Side-chain swaps in a minibinder against a putative pre-16S rRNA nuclease

A surface that mixes oily and charged groups poses a chemical problem: a binder must cover the nonpolar side chains without stripping water from charges it cannot pair. The putative pre-16S rRNA nuclease from Aquificota offers such a site, with phenylalanines and a valine among acidic, basic and polar residues. The binder is a 74-residue minibinder that meets it with two helices. All structures and binding effects here are computed, not measured.

Target sequence: MSRILGLDIGLKRIGVAVSDPFGVTATPLEFILNDEKVFEKINDLIKNYKISKIVIGLPLTLKGEEGEQARYTKEFVENLKNHIPQDIEIIFVDERFTSSLAEKTLLQTKKKNKKEKIDSLSAVFILQTYLDRLSFSNEATNYSY

Starting binder sequence: DEAVEFFYQQVAPAERRKEILERMLYNFLKSGKASEEEIREARKALKTAKRRLKEAIPLFMDAVKESIERELNQ

Folding the sequences together gives this model.
């Protein structure tokens, strides 16, 4: 049974989430450092979880333009493609449309769960948003928010 | 209204995830064709979905309380 990996790519840290094998729920994993071993660690995740798809947050500007962070993310992904199996599908998810309630939920979660994989909560929300679209519509497509 | 938005963005999806997994697990157990791994993973996913729904309800009730307070302070 295959799973879907969610990544929140930062300059220093990458938040990580993984789906259940049925593509319904997302759960956080430990973040990984964005250093010279990052692609090796992502490959380990692909093997250990039998990943068939990687969903990556794309941090567009509020105007919907690709700023410095979005360009960095795309460059990271191009390098990632050279280090992982060719059959892994990579999907971008637009991060602009986090609602104020989603932000409030993140803040409350951080207050209640002080140490458990806080650095990967954004990756959970990225992946869960994608999974909900697939599960609820039967033929969900990737959305830009 | 933030309470209505919270319900549709957090509570309803959490309940639907739970319902999907409950139905899936029921079908696995009834069919007799599901592997032990499939049943174990379905139970694990259902536990996660139940926890997420249980966590969302108090946050929803907080949003409802805030909405009522705003109406009283108009």
């Amino acid at each position: 049974m295959s799973r879907i990996l969610g990544l929140d790519i930062g300059l220093k840290r990458i938040g990580v989430a993984v789906s259940d094998p049925f593509g319904v729920t997302a759960t956080p994993l430990e973040f990984i450092l964005n250093d010279e071993k990052v692609f090796e660690k992502i490959n380990d995740l692909i093997k250990n979880y039998k990943i068939s798809k990687i969903v990556i947050g794309l941090p567009l500007t509020l105007k919907g333009e690709e700023g410095e962070q979005a360009r960095y993310t795309k460059e990271f992904v191009e390098n990632l493609k050279n280090h992982i199996p060719q059959d892994i599908e990579i999907i971008f998810v637009d991060e602009r449309f986090t609602s104020s309630l989603a932000e409030k939920t993140l803040l409350q979660t951080k207050k209640k769960n002080k140490k458990e994989k806080i650095d990967s909560l954004s990756a959970v929300f990225i992946l869960q948003t994608y999974l909900d679209r697939l599960s609820f519509s039967n033929e969900a497509t990737n959305y830009s928010y | 209204d933030e309470a209505v938005e919270f319900f549709y963005q957090q509570v309803a999806p959490a309940e639907r995830r739970k319902e999907i997994l409950e139905r899936m697990l029921y079908n696995f157990l009834k069919s007799g064709k599901a592997s032990e791994e499939e049943i174990r993973e379905a139970r694990k996913a259902l536990k996660t979905a139940k926890r997420r729904l249980k966590e969302a309800i108090p946050l929803f009730m907080d949003a409802v309380k805030e909405s009522i307070e705003r109406e009283l302070n108009q």

In the starting model, the binder's first helix lays P13, R16, R17 and I20 against target F136, with R17 also forming a salt bridge to target D132. Further along, binder L21 meets target V24, while binder M24 and F28 meet target F22. The second helix follows the target's N-terminus and residues D20 to A26. Each variant is compared with the parent sequence, the best design up to that point, and its swaps are kept only if it does better. Swaps always refer to binder positions.

L21A is predicted to weaken binding greatly. The leucine, in the first helix, rests against V24 in a target loop, and with alanine the binder has no reliable modelled placement. A lone methyl group probably cannot fill the space that leucine occupies.

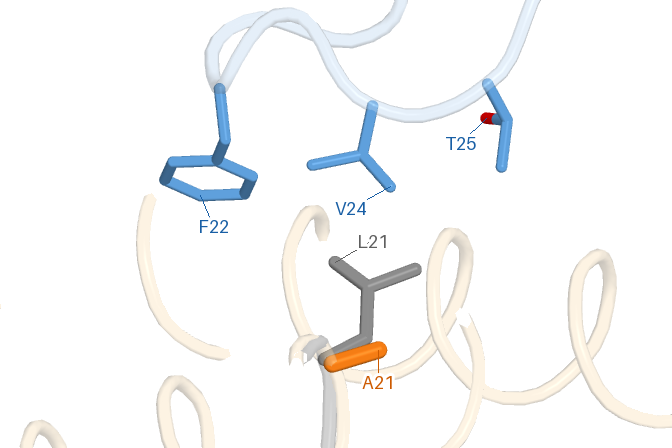
L21A overlaid on the parent's pose near target F22, V24 and T25, with the old side chain gray, the new one orange and target residues blue. Throughout, dashed lines are the polar contacts of just the one model drawn; the text follows the consensus of the predictions, so the two can differ.

With L21I, predicted affinity is much lower, and the complex again cannot be modelled with confidence. Isoleucine matches leucine in size and greasiness but branches closer to the backbone and suits a helix less well. The contact with target V24 therefore seems to depend on shape as well as hydrophobicity.

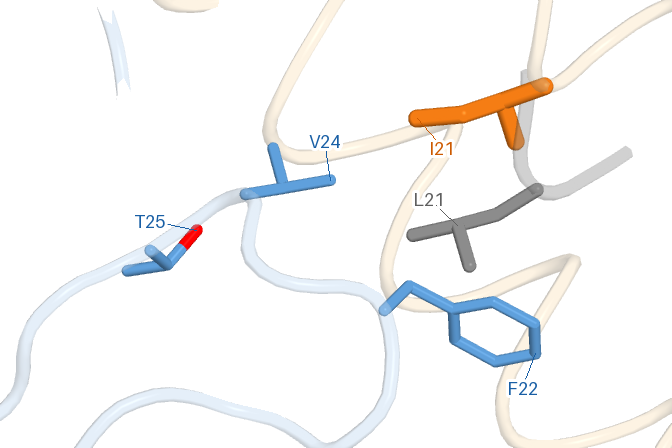
L21I beside target F22, V24 and T25.

M24Q is expected to reduce affinity sharply. Methionine in the first helix lies against the ring of target F22, whereas the glutamine variant finds no dependable pose. The side chains are similar in length, so the likely cost is putting a polar amide, which needs water or hydrogen-bond partners, against an aromatic surface.

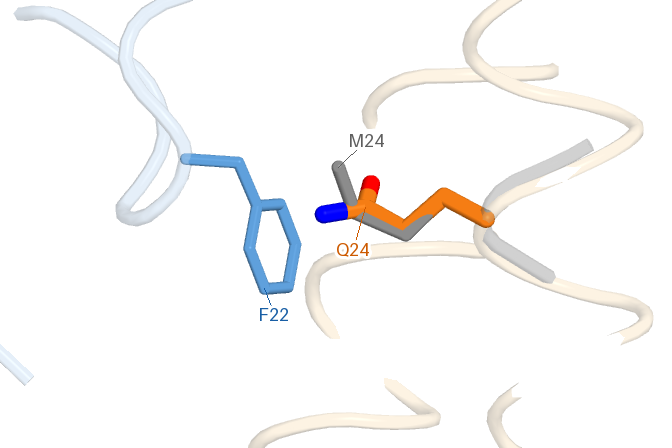
M24Q superimposed on the parent's pose next to target F22.

The variant L21F+E41V is expected to be a far weaker binder. It brings a bulky ring to the position facing target V24 and shortens E41, a second-helix residue that lies along target M1, P21 and F22 and forms a salt bridge with target R3. Valine cannot supply that charge. No trustworthy pose results, and the blame cannot be divided between the swaps.

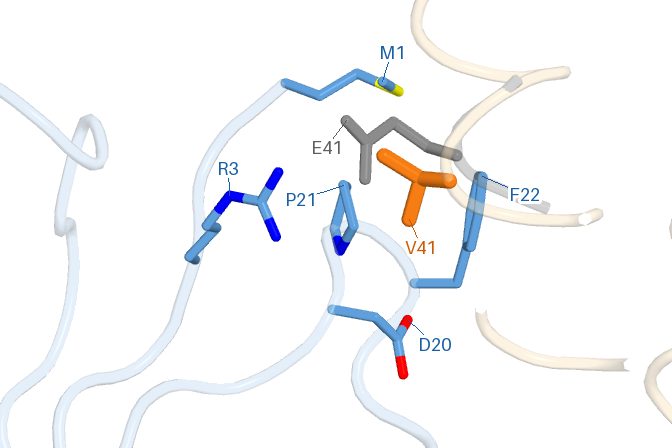
E41V laid onto the parent's pose among target M1, R3, D20, P21 and F22.

A49P makes the modelled interface deteriorate severely, leaving the binder's position uncertain. The alanine only grazes target T25, so little direct contact is at stake. Proline, however, lacks the backbone hydrogen that a helix needs, and it probably distorts the second helix where that helix passes the target.

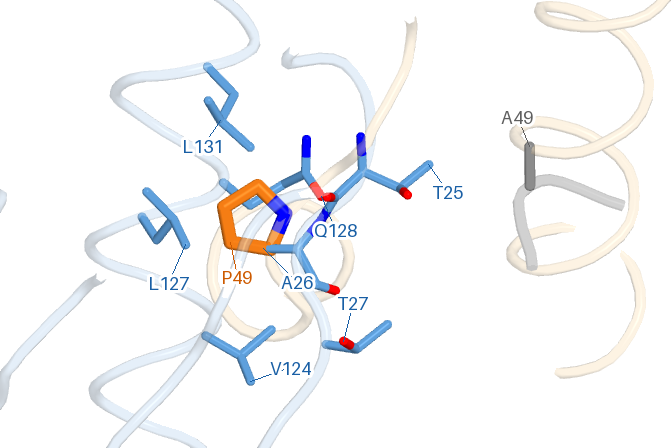
A49P overlaid on the parent's pose near target T25, A26, T27 and Q128.

Predicted affinity is lower for E66Q. Neither the glutamate nor the glutamine, late in the second helix, makes a lasting contact with the target. Elsewhere, binder E41 loses touch with target M1, but the contacts offer no clear link between that change and the swap.

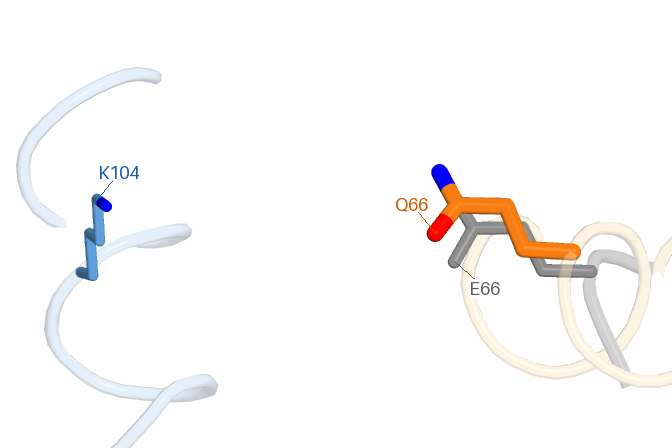
E66Q shown with target K104.

R16P is predicted to weaken binding. Proline still touches target F136, as arginine does, and binder Q10 gains a contact with target F125. However, binder I20 leaves F136 and binder T48 leaves target T25. A proline in the first helix may disturb the backbone enough to misalign other side chains.

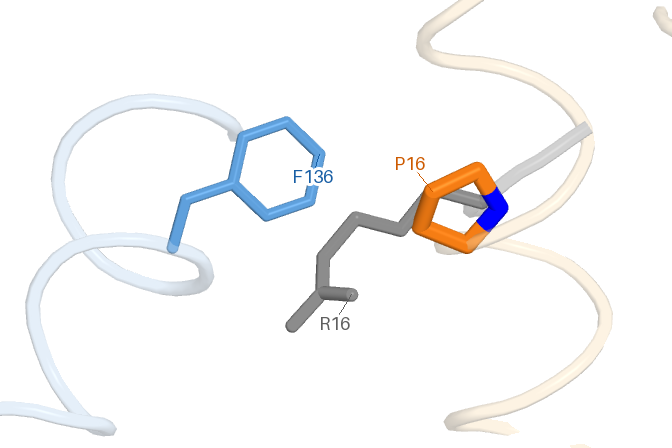
R16P against target F136.

For R52K, the modelled interface deteriorates drastically and no convincing pose remains. The arginine, in the second helix, hydrogen-bonds to the backbone of target A26. Lysine keeps the charge but replaces a flat hydrogen-bonding group with a compact ammonium tip, which may suit that backbone poorly.

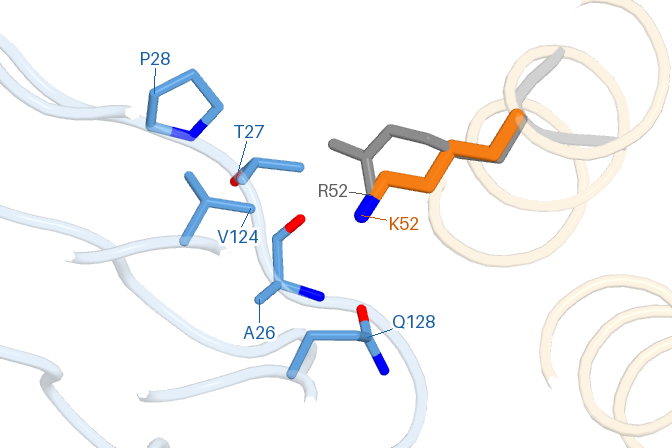
R52K placed on the parent's pose near target A26, T27, P28, V124 and Q128.

L21V+A45L is expected to reduce affinity substantially. Valine at 21 hardly reaches target V24. Leucine at 45, in the second helix, keeps alanine's contact with target D20 and extends to F22 and V24, and binder R16 now meets target E139. Meanwhile binder E37 and E41 lose target M1, and the salt bridge from E41 to target R3 breaks. The larger residue may push the helix away, although the swap at 21 could explain the loss by itself.

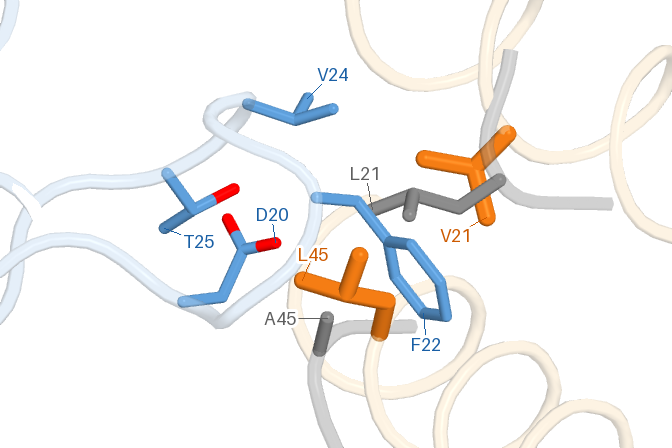
A45L and L21V around target D20, F22, V24 and T25.

R51K is expected to enhance affinity. This second-helix position keeps its positive charge and has no persistent target contact with either side chain, so the contacts do not explain the gain. The variant becomes the parent sequence.

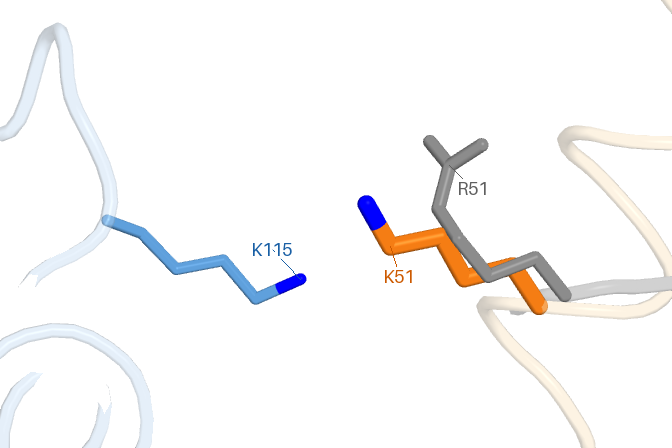
R51K shown with target K115.

P13R+R52Q is predicted to strengthen binding. In the current parent, P13 only brushes target D132, whereas the new arginine lies against target F136. Glutamine at 52 preserves the hydrogen bond to the backbone of target A26 while removing a positive charge that sat near target K110. The binder shifts, so that its F7 reaches target T105, its R16 hydrogen-bonds to the backbone of F136, and its Q10 leaves target A102.

Removing a helical proline, covering F136 and easing charge repulsion are all plausible contributions, but neither swap is tested alone. Together with the lysine result, this suggests that position 52 needs a well-placed hydrogen-bonding group more than a charge. Both swaps join R51K in the parent sequence.

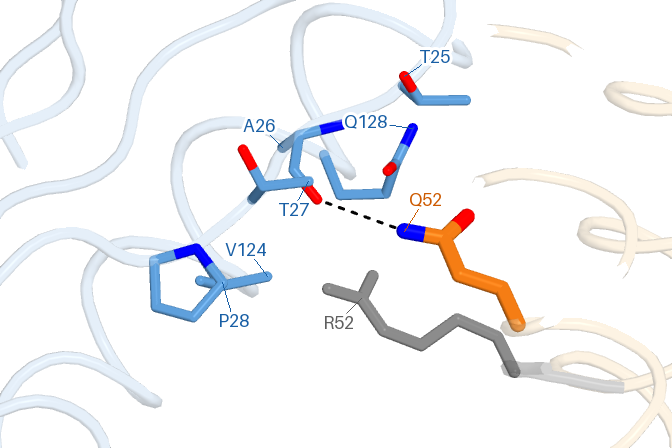
R52Q near target T25, A26, T27, P28, V124 and Q128.

With E38D+A49L, predicted affinity is far lower. In the second helix, E38 only skims target M1 and F22, while the aspartate hydrogen-bonds to the M1 backbone and contacts M1 and P21. Leucine at 49 makes no more of target T25 than alanine does. The pose moves, adding contacts from binder F6 to target L101 and binder I20 to target V24, and a salt bridge from binder R13 to target D132. But binder E37 loses M1, and E41 loses both M1 and F22. The new contacts apparently do not repay the displacement.

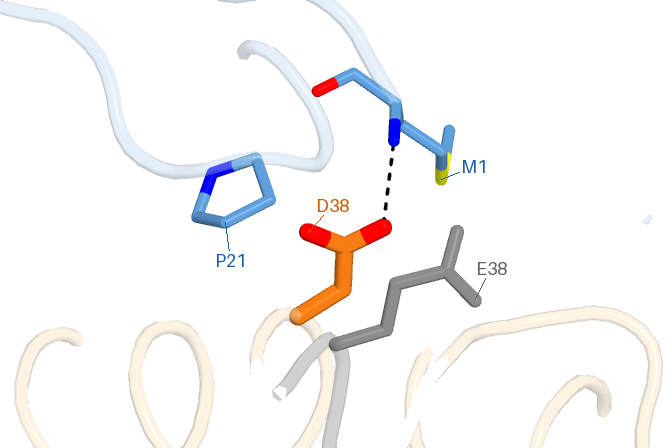
E38D beside target M1 and P21, with the parent binder laid onto the new pose.

I20A+E41Y is expected to be a weaker binder. Isoleucine in the first helix spans target S135, F136 and E139, and alanine holds none of them. Tyrosine at 41 still covers target M1, P21 and F22 but gives up the salt bridge to R3. Binder R16 also loses its hydrogen bond to the target backbone, while binder F6 gains target L101. Either the lost packing or the lost charge pair could be responsible.

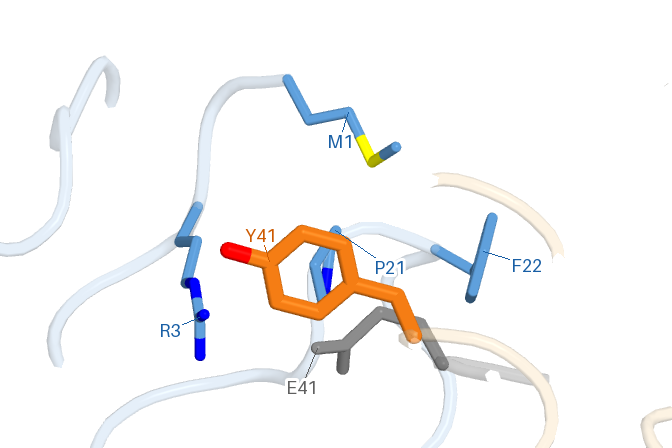
E41Y among target M1, R3, P21 and F22.

F7L+A45S leaves predicted affinity about the same. Leucine in the first helix drops the contact that phenylalanine makes with target T105, while serine at 45 stays against target D20 and adds a hydrogen bond to it. Binder F6 again reaches target L101. The effects may cancel, or each may be small. The parent sequence is retained.

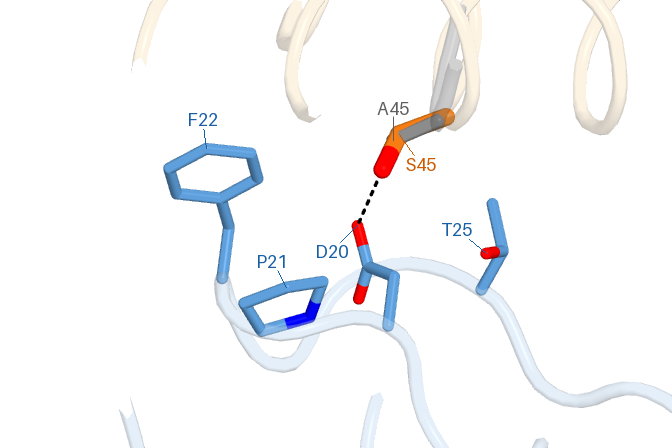
A45S near target D20, P21, F22 and T25.

The modelled interface is essentially unchanged by E19I+L59Y. Position 19, in the first helix, makes no sustained target contact with either residue. At 59, in the second, tyrosine turns a glancing contact with target T109 into a hydrogen bond, and binder F6 meets target L101 once more. A new hydrogen bond may gain little when it merely replaces one to water.

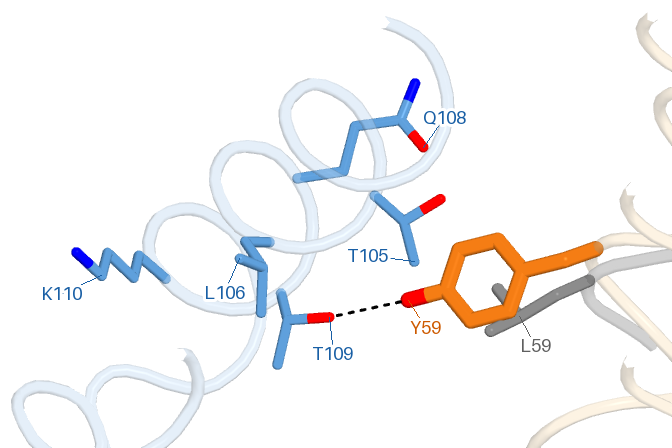
L59Y near target T105, L106, Q108, T109 and K110.

R17N+T48Q is expected to reduce affinity. Arginine at 17 stretches across target V24, Q128 and F136 and pairs with D132, whereas the shorter asparagine keeps only V24, adding a hydrogen bond to its backbone. At 48, threonine's contact with target T25 gives way to a faint one between glutamine and T27. Binder R13 turns toward target Q128 and D132, taking over the salt bridge, and binder F6 touches target L101. Both R13 and R16 of the binder let go of F136, so uncovering that ring is a plausible cause, though the swaps are not separated.

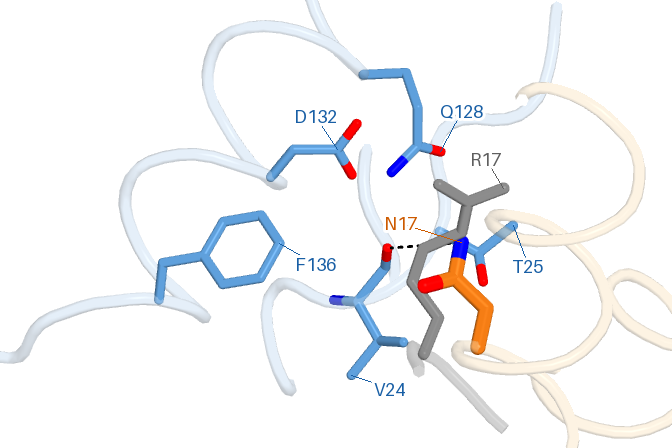
R17N among target V24, T25, Q128, D132 and F136.

R13Y is predicted to leave binding much as it is. Tyrosine lies against target F136 as arginine does, suggesting that either long, flat-ended side chain can serve. Binder R16 loses its hydrogen bond to the target backbone, and binder F6 gains target L101. That F6 contact appears in both neutral and weaker variants, so it is a poor guide to predicted affinity.

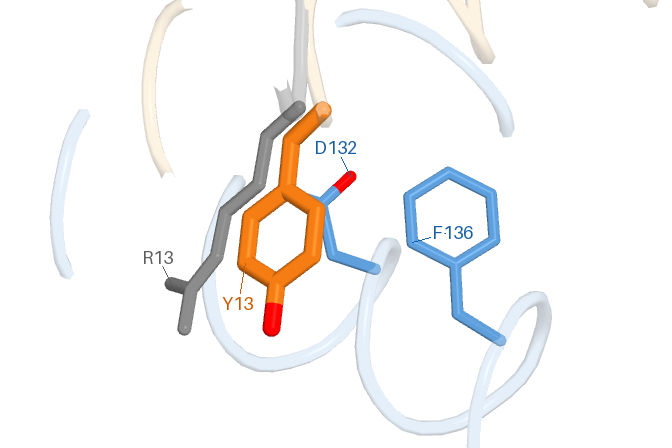
R13Y beside target D132 and F136.

The best design overall is P13R+R51K+R52Q. It is expected to be a much stronger binder than the starting sequence, and its interface is modelled with confidence.

Final binder sequence: DEAVEFFYQQVARAERRKEILERMLYNFLKSGKASEEEIREARKALKTAKKQLKEAIPLFMDAVKESIERELNQ

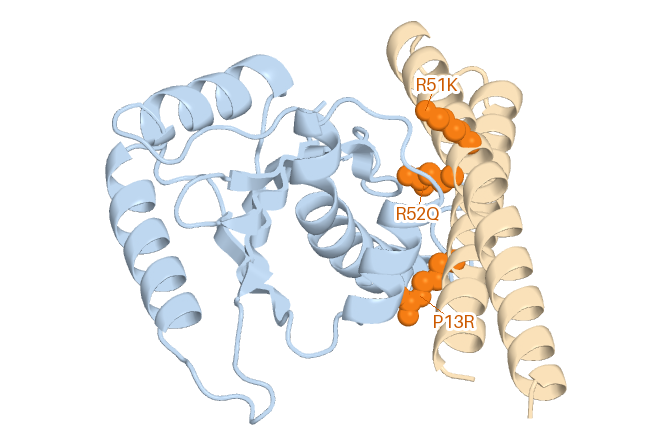
The whole final complex, with the target pale blue, the binder pale orange and side chains that differ from the start as orange spheres.

For this target, the predictions favor nonpolar cover for the loop carrying F22 and V24. Binder position 21 does best with leucine, and position 24 prefers methionine to a polar amide, with F28 and A42 also meeting target F22. Around target F136, they favor long side chains: arginine or tyrosine at 13, arginine at 16 and 17, and isoleucine at 20. In the final model, salt bridges border these patches, joining binder R17 to target D132, binder R16 and R23 to target E139, and binder E41 to target R3. Position 52 supplies a hydrogen bond to the backbone of target A26, with glutamine or arginine but not lysine.

The predictions argue against proline within either helix and against smaller or differently branched residues at 21. Paired swaps suggest, less firmly, keeping 45 and 49 small and preserving E38, E41 and T48. Extra contacts do not reliably raise predicted affinity, especially when they displace those already in place.